The target is a Raf-like protein from Pseudomonadota.

Target sequence: MEKLEIQSPAFATGAPIPKEYTQQGSDMSPPLEITNIPKGTQSLVLVCVDPDAPDPEAPKLTFVHWVAYNLPAQDLSIPEGADLENLFPGSCEGVNGRGTVGYIGPKPPIGTHRYFFKVFAVDTVLSFNEPPELKDVFNAIDGRVVQMAETMGTYKLQF

Starting minibinder sequence: QRRPTISVRDVYPRFLDRLDEIEGNPAAYIRLVAKYLAWLAEQEERGGELPIDELRALLASVQ

In silico complex, binder last:
């Protein structure tokens, strides 16, 4: 049985995220491939989180880099720097950990952090009056996740 | 009135903003990271809420 999968053509799982997808470069989202969407899926939720903030040797919080929802329930090829609403009409973005809407790239203050790109195949579509935070999206999809997949890249500041 | 406080979740973006402001000065950058980590460890030992006035003083202490 094939399972939901997410990967990036720009980095292998566990490998460094190229600088251009970070705040030390162009700060654009990386390209992503999402495949094997399970039956019963009505939409996809895509998030990027860093559990290693501020320091992987003493983590205190999970930092939210990207919240995207209502992506179409089909295999997706998401190009780098995607304008999700234009590319996938009906899709939306939420508020990241810096208080802006959309993607914000890695800029870890110390050490090498892990950046998890997670996709949730959910059996509903979502609606919010204001751009949501990650917690609002997770509350809305609680008990509605058909399948989840993730990939991970790392980053350490380059000087 | 009660001393104003801030969550660790809201503290972190302020720390990052300050690091962005001083990133051209590596010595100041390293000092701020060290001060911030020490301050967080102290707050964990004390428990309770994070005092925003201490955060402001900490962030202002590095040039």
């Amino acid at each position: 049985m094939e399972k939901l999968e997410i990967q990036s053509p720009a980095f292998a799982t566990g490998a460094p995220i190229p600088k251009e997808y970070t705040q030390q470069g162009s700060d654009m989202s990386p390209p992503l491939e999402i495949t094997n969407i399970p039956k019963g899926t009505q939409s996809l939720v895509l998030v990027c989180v860093d559990p290693d903030a501020p320091d992987p040797e003493a983590p205190k919080l999970t930092f939210v880099h990207w919240v995207a929802y209502n992506l179409p329930a089909q295999d997706l090829s998401i190009p780098e720097g995607a304008d999700l609403e234009n590319l996938f009409p009906g899709s939306c973005e939420g508020v990241n950990g810096r208080g802006t809407v959309g993607y914000i790239g890695p800029k870890p203050p110390i050490g090498t952090h892990r950046y998890f790109f997670k996709v949730f195949a959910v059996d509903t579509v979502l609606s919010f009056n204001e751009p949501p935070e990650l917690k609002d999206v997770f509350n809305a999809i609680d008990g509605r996740v058909v399948q989840m997949a993730e990939t991970m890249g790392t980053y350490k500041l380059q000087f | 009135q009660r001393r104003p406080t801030i969550s660790v979740r809201d503290v972190y973006p302020r720390f990052l903003d300050r690091l962005d402001e001083i990133e051209g000065n590596p010595a100041a950058y390293i000092r701020l990271v060290a001060k911030y980590l020490a301050w967080l460890a102290e707050q964990e030992e004390r428990g309770g809420e994070l005092p925003i006035d201490e955060l402001r003083a900490l962030l202002a202490s590095v040039q």

Every structure and outcome here comes from a computational prediction, not from a laboratory measurement.

## Variant 1: F15W

The starting design is the first template, the design to beat. It has no reliable pose on the target, so the contacts of F15, in binder helix 1, are unknown. Can F15W be regarded as beneficial for engaging the target?

No, it is predicted to be detrimental, and F15 stays. The binder's placement is still uncertain with the larger ring, so no contact explains the drop.

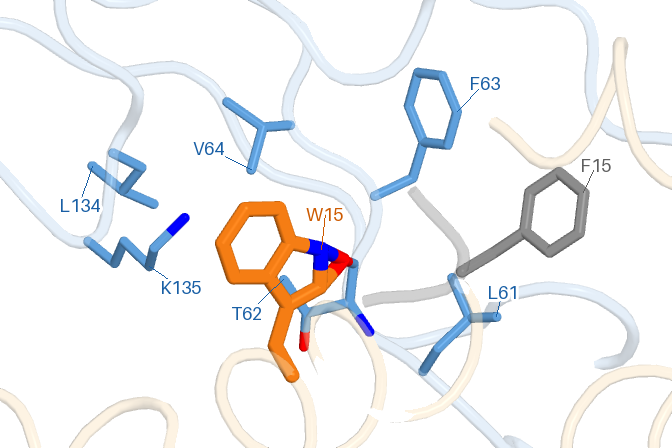
F15W with the old binder laid onto the new pose, showing the old side chain in gray, the new one in orange and target L61, T62, F63, V64, L134 and K135 in blue. Dashes in these pictures mark polar contacts in a single prediction; a bond that most other predictions lack is treated as absent in the text.

## Variant 2: L19F

Binder L19, also in helix 1, has no assignable partner. With an aromatic ring replacing its branched side chain, does the L19F variant still hold onto the target as well as before?

No, it is predicted to hold on less well, so the template keeps leucine. Neither design docks convincingly, which leaves the cause open.

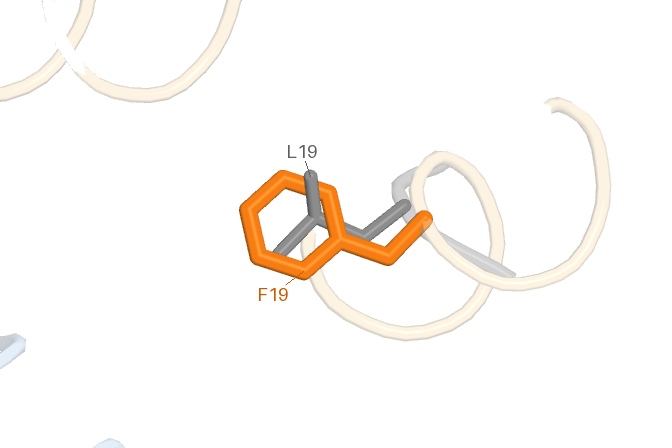
L19F with the old binder laid onto the new pose and no target residue near enough to draw.

## Variant 3: Y12I

Y12I removes a ring and a hydroxyl from binder helix 1, at a position whose contacts are unresolved. What does it do to complex formation?

Complex formation is predicted to be disfavoured, and Y12 is retained. The lost aromatic surface may matter, but there is no dependable structure to check that against.

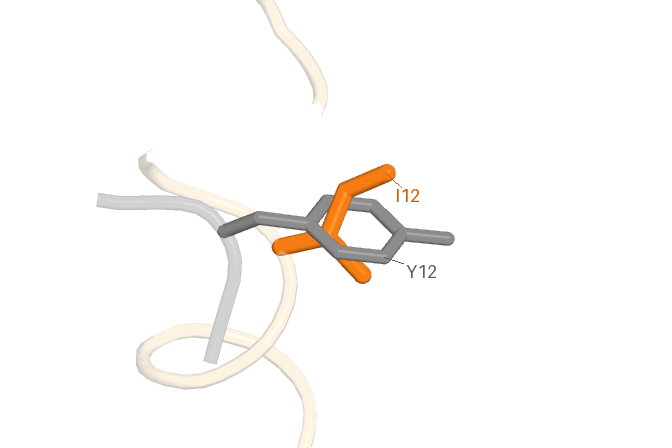
Y12I with the old binder overlaid on the new pose and no target residue in range.

## Variant 4: Y29F

Y29 lies in binder helix 2, its partners likewise unknown. Is Y29F, which deletes only the hydroxyl, beneficial for engaging the target?

No, the computed effect is detrimental, and the template is unchanged. The pose stays unsettled, so the loss cannot be traced to a hydrogen bond.

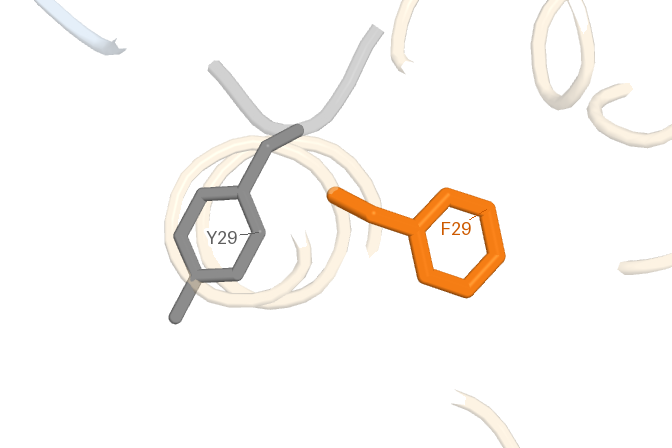
Y29F with the old binder laid onto the new pose and no target residue close enough to show.

## Variant 5: E44I

Binder E44 is an acidic residue in helix 2, with no contacts that can be trusted in this template. Does the more hydrophobic E44I variant grip the target as well?

No, its grip is predicted to be weaker, and E44 stays. The charge may be useful, though this variant also lacks a clear pose to show why.

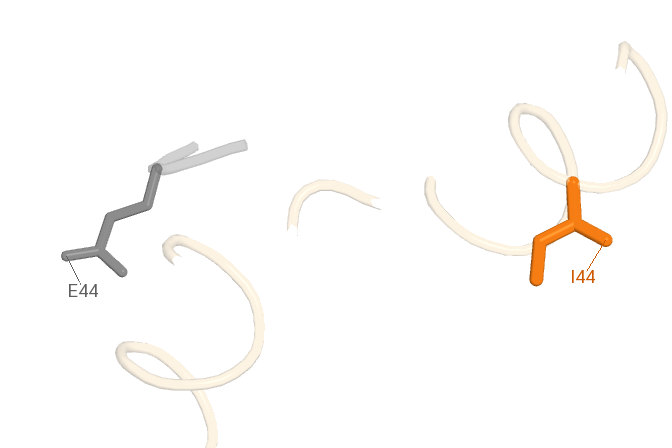
E44I with the old binder superimposed on the new pose and no target residue nearby.

## Variant 6: P13V

Binder P13 sits within helix 1, and what it touches is uncertain. How does P13V affect complex formation?

Complex formation is predicted to be favoured, and this variant becomes the template. The binder now takes a well-defined pose, with V13 resting against target R98. Proline lacks the backbone NH that helical hydrogen bonds require, so replacing it may steady the helix as well as supply a contact.

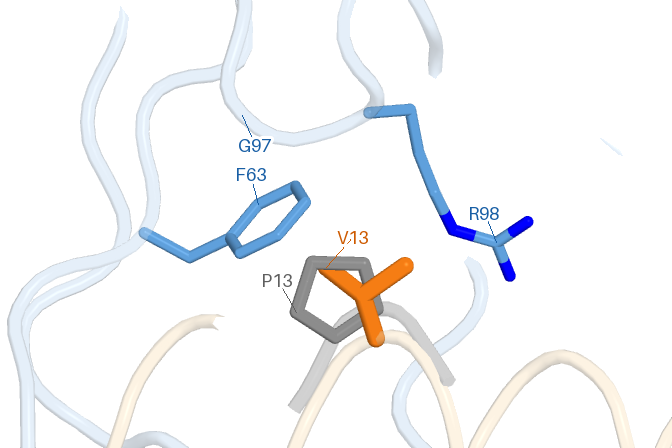
P13V with target F63, G97 and R98.

## Variant 7: E23A

In the new template, binder loop residue E23 forms a salt bridge with target K107. Can E23A be considered helpful for engaging the target?

No, it is predicted to be detrimental and is set aside. The binder loses its well-defined pose. Alanine offers lysine neither a charge nor a polar side chain, which may be more than this template can spare.

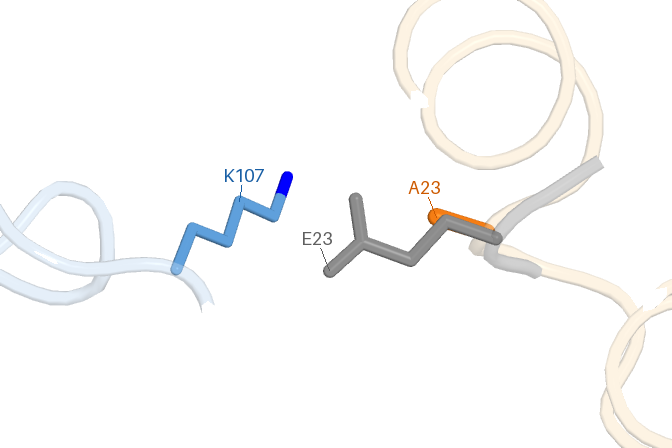
E23A with target K107.

## Variant 8: L19F with V13 in place

Binder L19 now lies against target P109. In this background, does the L19F variant hold on as well as the template?

No, it is again predicted to hold on less well, and L19 stays. F19 reaches target K107, P109 and L157, while binder V8 gains contact with target L61 and binder L16 with target F63. These additions do not explain the decline, a reminder that more contact need not mean a better fit.

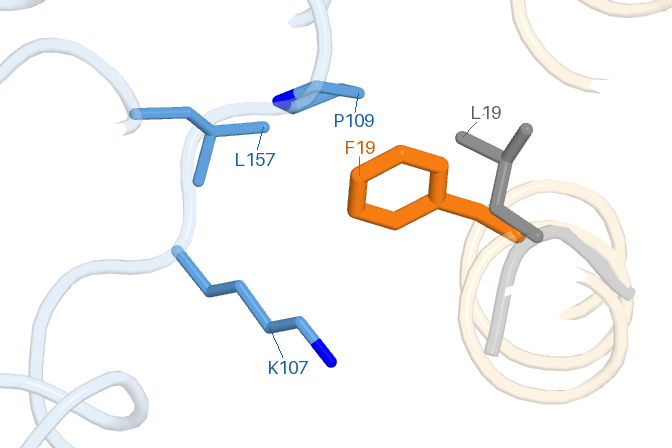
L19F with target K107, P109 and L157.

## Variant 9: L16K

L16, in binder helix 1, nestles against target R98 and P109. What happens to complex formation with L16K?

It is predicted to be strongly disfavoured, so the template keeps L16. The variant can no longer be placed reliably. Leucine suits the proline ring and the hydrocarbon stretch of arginine, whereas lysine probably disrupts that packing and brings like charges together.

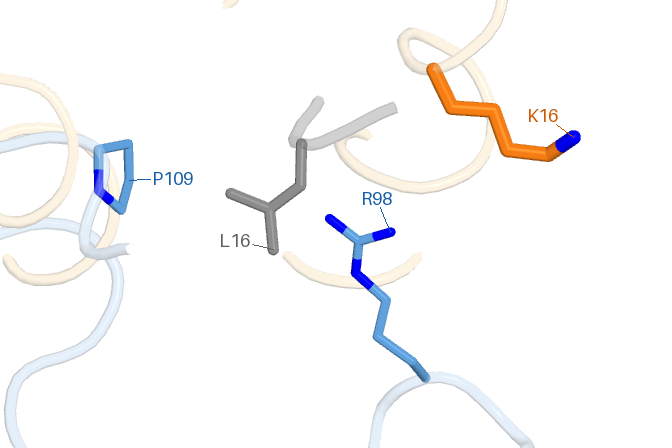
L16K laid onto the template's pose, with target R98 and P109.

## Variant 10: Y29H

From helix 2, binder Y29 only grazes target P109 and L157. Is Y29H beneficial for engaging the target?

Yes, the predicted benefit is large, and the template becomes P13V+Y29H. H29 hydrogen bonds to the backbone of target P109 and leans on target F159. Farther along the helix, binder V33 now meets target P109, and binder L37 meets target P54 and D55.

The smaller, polar ring plausibly anchors helix 2 and lets it settle closer. Phenylalanine, tried on the starting design, could not offer that side-chain hydrogen bond.

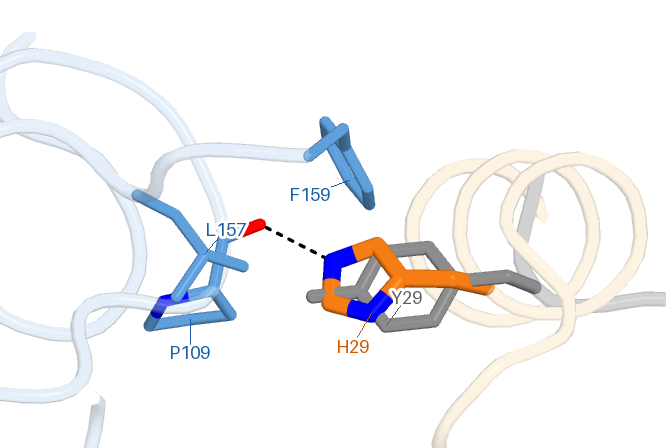
Y29H with target P109, L157 and F159.

## Variant 11: P26E

Binder P26, early in helix 2, sits against target F159. Does the P26E variant still hold onto the target as well as before?

Yes, about as well in the prediction, but without a clear gain P26 stays. E26 keeps the contact with target F159, perhaps through its methylene groups, and binder H29 picks up target L157.

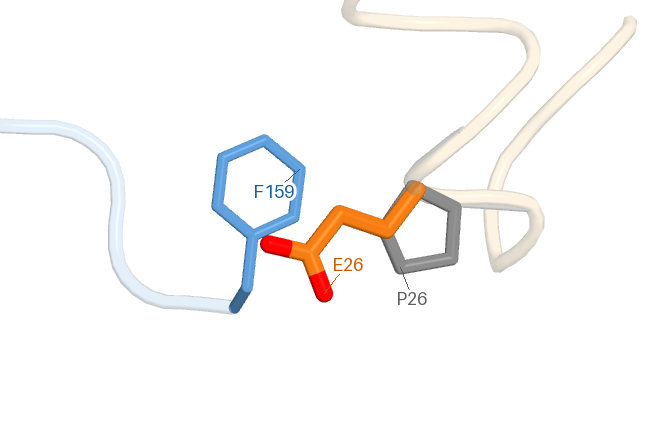
P26E with target F159.

## Variant 12: P26W

P26W replaces the same binder proline, next to target F159, with a large aromatic group. What is the expected effect on complex formation?

Complex formation is predicted to be strongly disfavoured, and the substitution is dropped. No credible pose remains. Since proline and glutamate are both accommodated, the likely problem is the rigid bulk of tryptophan.

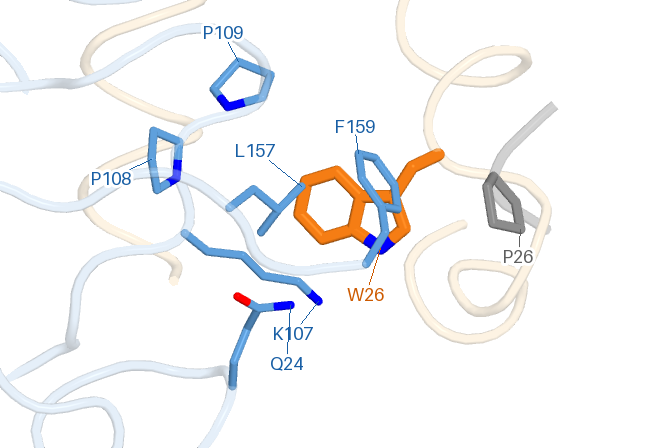
P26W laid onto the template's pose, with target Q24, K107, P108, P109, L157 and F159.

## Variant 13: V8Y

V8, in binder helix 1, lightly brushes target K60 and L61. Can V8Y be regarded as beneficial for engagement?

No, it is predicted to be inconsequential, and V8 stays. Y8 lies against target K60, but binder L16 loses its contact with target P109. The gain and the loss may simply cancel.

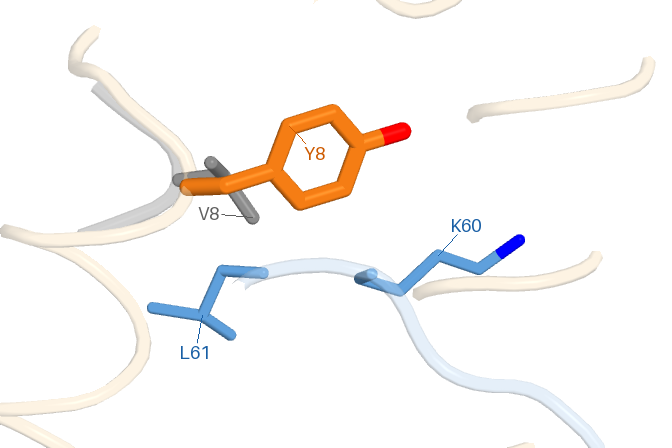
V8Y with target K60 and L61.

## Variant 14: V11S

Binder V11 belongs to helix 1 but makes no consistent contact with the target. Does the V11S variant hold on as well as before?

Yes, and it is predicted to hold on even better, making V11S+P13V+Y29H the template. S11 has no lasting target partner either, so contacts do not account for the gain. A small polar residue might help indirectly, through the binder's own shape.

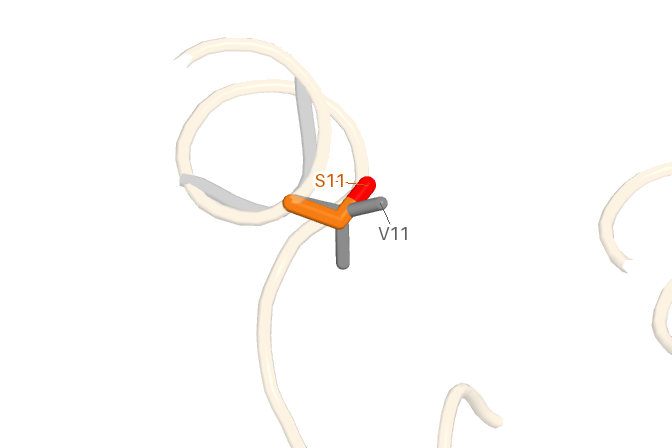
V11S, with no target residue close enough to draw.

## Variant 15: L37R

Binder L37, in helix 2, fits against target P54, D55 and I110. How does complex formation respond to L37R, which puts a positive charge near the aspartate?

It is predicted to be disfavoured, and L37 is kept. R37 does contact target D55 and form a salt bridge with it, and binder L40 gains contact with target P54. However, position 37 gives up target P54 and I110, and that nonpolar packing appears to be worth more than the charge pair.

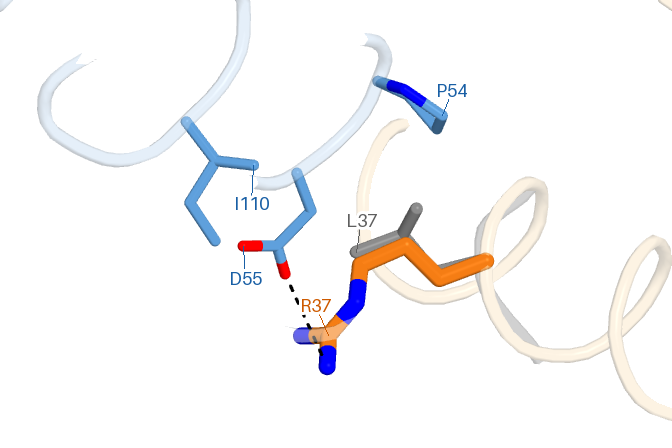
L37R with target P54, D55 and I110.

## Variant 16: E23S

In the binder's loop, E23 still pairs with target K107. Is shortening it through E23S beneficial for engagement?

No, the modelled effect is inconsequential, and the template stands. S23 hardly reaches the lysine, so the salt bridge seems dispensable here. Alanine may have fared worse because it is nonpolar, or because that earlier template lacked H29 and S11.

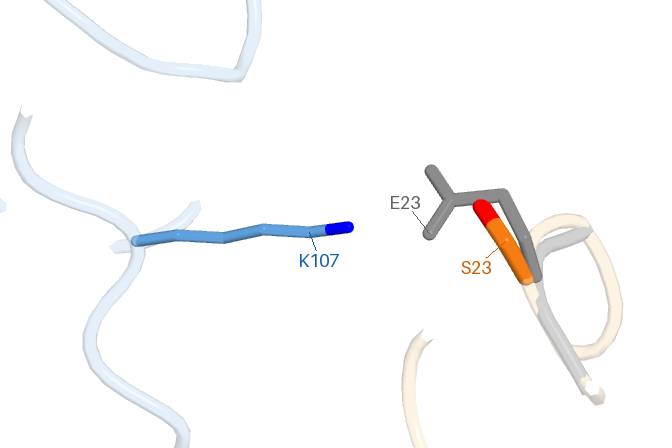
E23S with target K107.

## Variant 17: E23Q

E23Q preserves the length of the binder side chain that pairs with target K107 but removes its charge. Does this variant still hold on as well?

Yes, about as well by prediction, and E23 remains in the template. Q23 makes a hydrogen bond to target K107, again suggesting that a neutral polar residue is enough in this background.

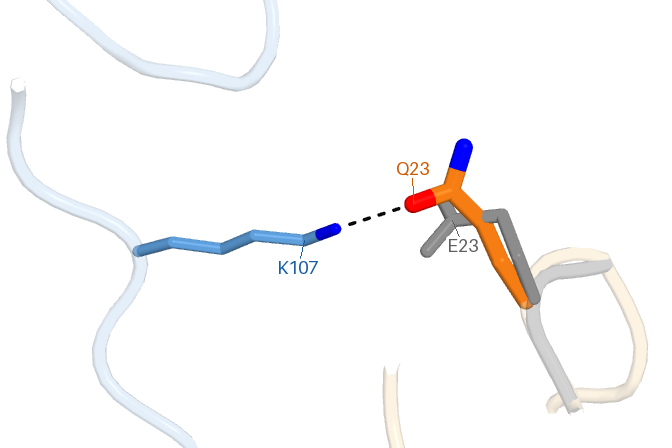
E23Q with target K107.

## Variant 18: D17A

D17, in binder helix 1, forms a salt bridge with target R98. What does D17A mean for complex formation?

It is predicted to leave complex formation essentially unaffected and is not carried forward. A17 has no persistent target contact. Binder D20 also pairs with target R98 in the template, which may make D17 redundant, and alanine's preference for helices could offset any loss.

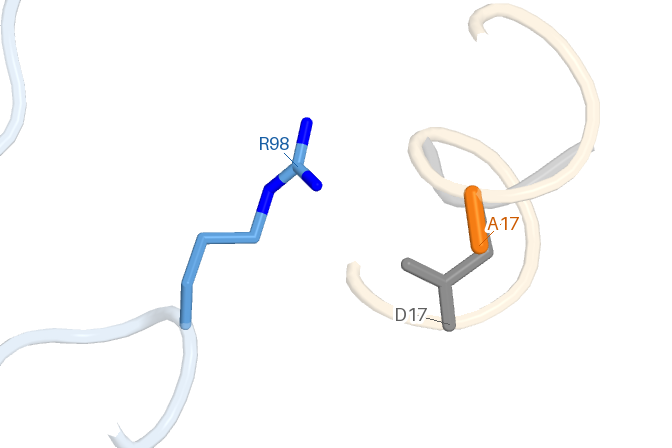
D17A with target R98.

## Variant 19: Y12L

From helix 1, binder Y12 touches target loop residues A53, P54, L61 and P109, along with F63 on a target strand. Can Y12L be regarded as beneficial for engagement?

No, it is predicted to be highly detrimental, and Y12 stays. The binder's placement becomes uncertain. Leucine is hydrophobic but probably cannot span this patch as tyrosine's long, flat side chain does, a reading that also fits the earlier decline with isoleucine.

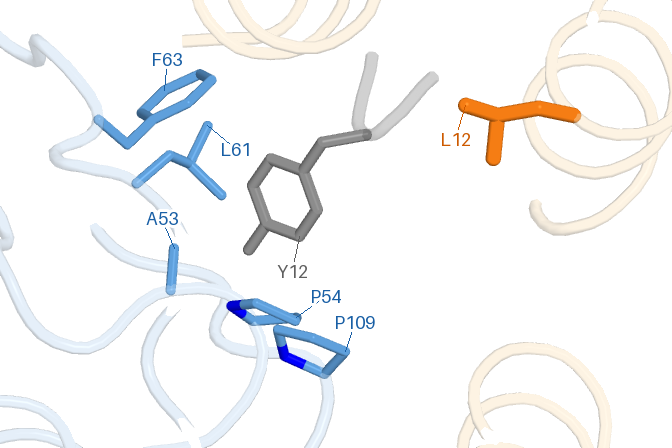
Y12L laid onto the template's pose, with target A53, P54, L61, F63 and P109.

## The best design and what the target wants

The highest-ranked design is V11S+P13V+Y29H, predicted to engage the target far better than the start and with a confidently modelled interface.

Final sequence: QRRPTISVRDSYVRFLDRLDEIEGNPAAHIRLVAKYLAWLAEQEERGGELPIDELRALLASVQ

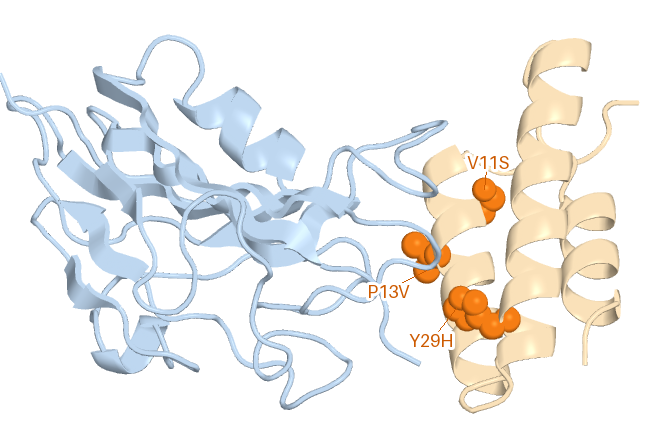
The whole final complex, with the target in pale blue, the binder in pale orange and the side chains changed by V11S+P13V+Y29H as orange spheres.

The predictions favour two helices gathered around target P109 and the neighbouring loops. In binder helix 1, they favour aromatic Y12 across the patch around target P54, L61 and F63, nonpolar L16 against target F63 and R98, and F15 and L19 against target P109. Valine does better than proline at position 13, and serine better than valine at position 11, although S11 has no regular target partner.

In helix 2, they favour a compact hydrogen-bonding side chain, H29, directed at the backbone of target P109. Nonpolar packing continues with binder V33 on target P109 and I110, binder Y36 on target P54, and binder L37 on target P54, D55 and I110.

Charge pairs complete the modelled interface: binder R9 with target E133, binder D20 with target R98 and K107, and binder E44 with target K60. Of these binder residues only E44 is varied, and isoleucine does worse. The salt bridges from binder D17 and E23 each look dispensable in the best design, though a polar residue is the safer choice at 23.

The predictions argue against aliphatic replacements for binder Y12, positive charges at 16 or 37, tryptophan at 15 or 26, and phenylalanine at 19 or 29. Overall, they favour preserving well-fitted packing over adding bulk or another salt bridge.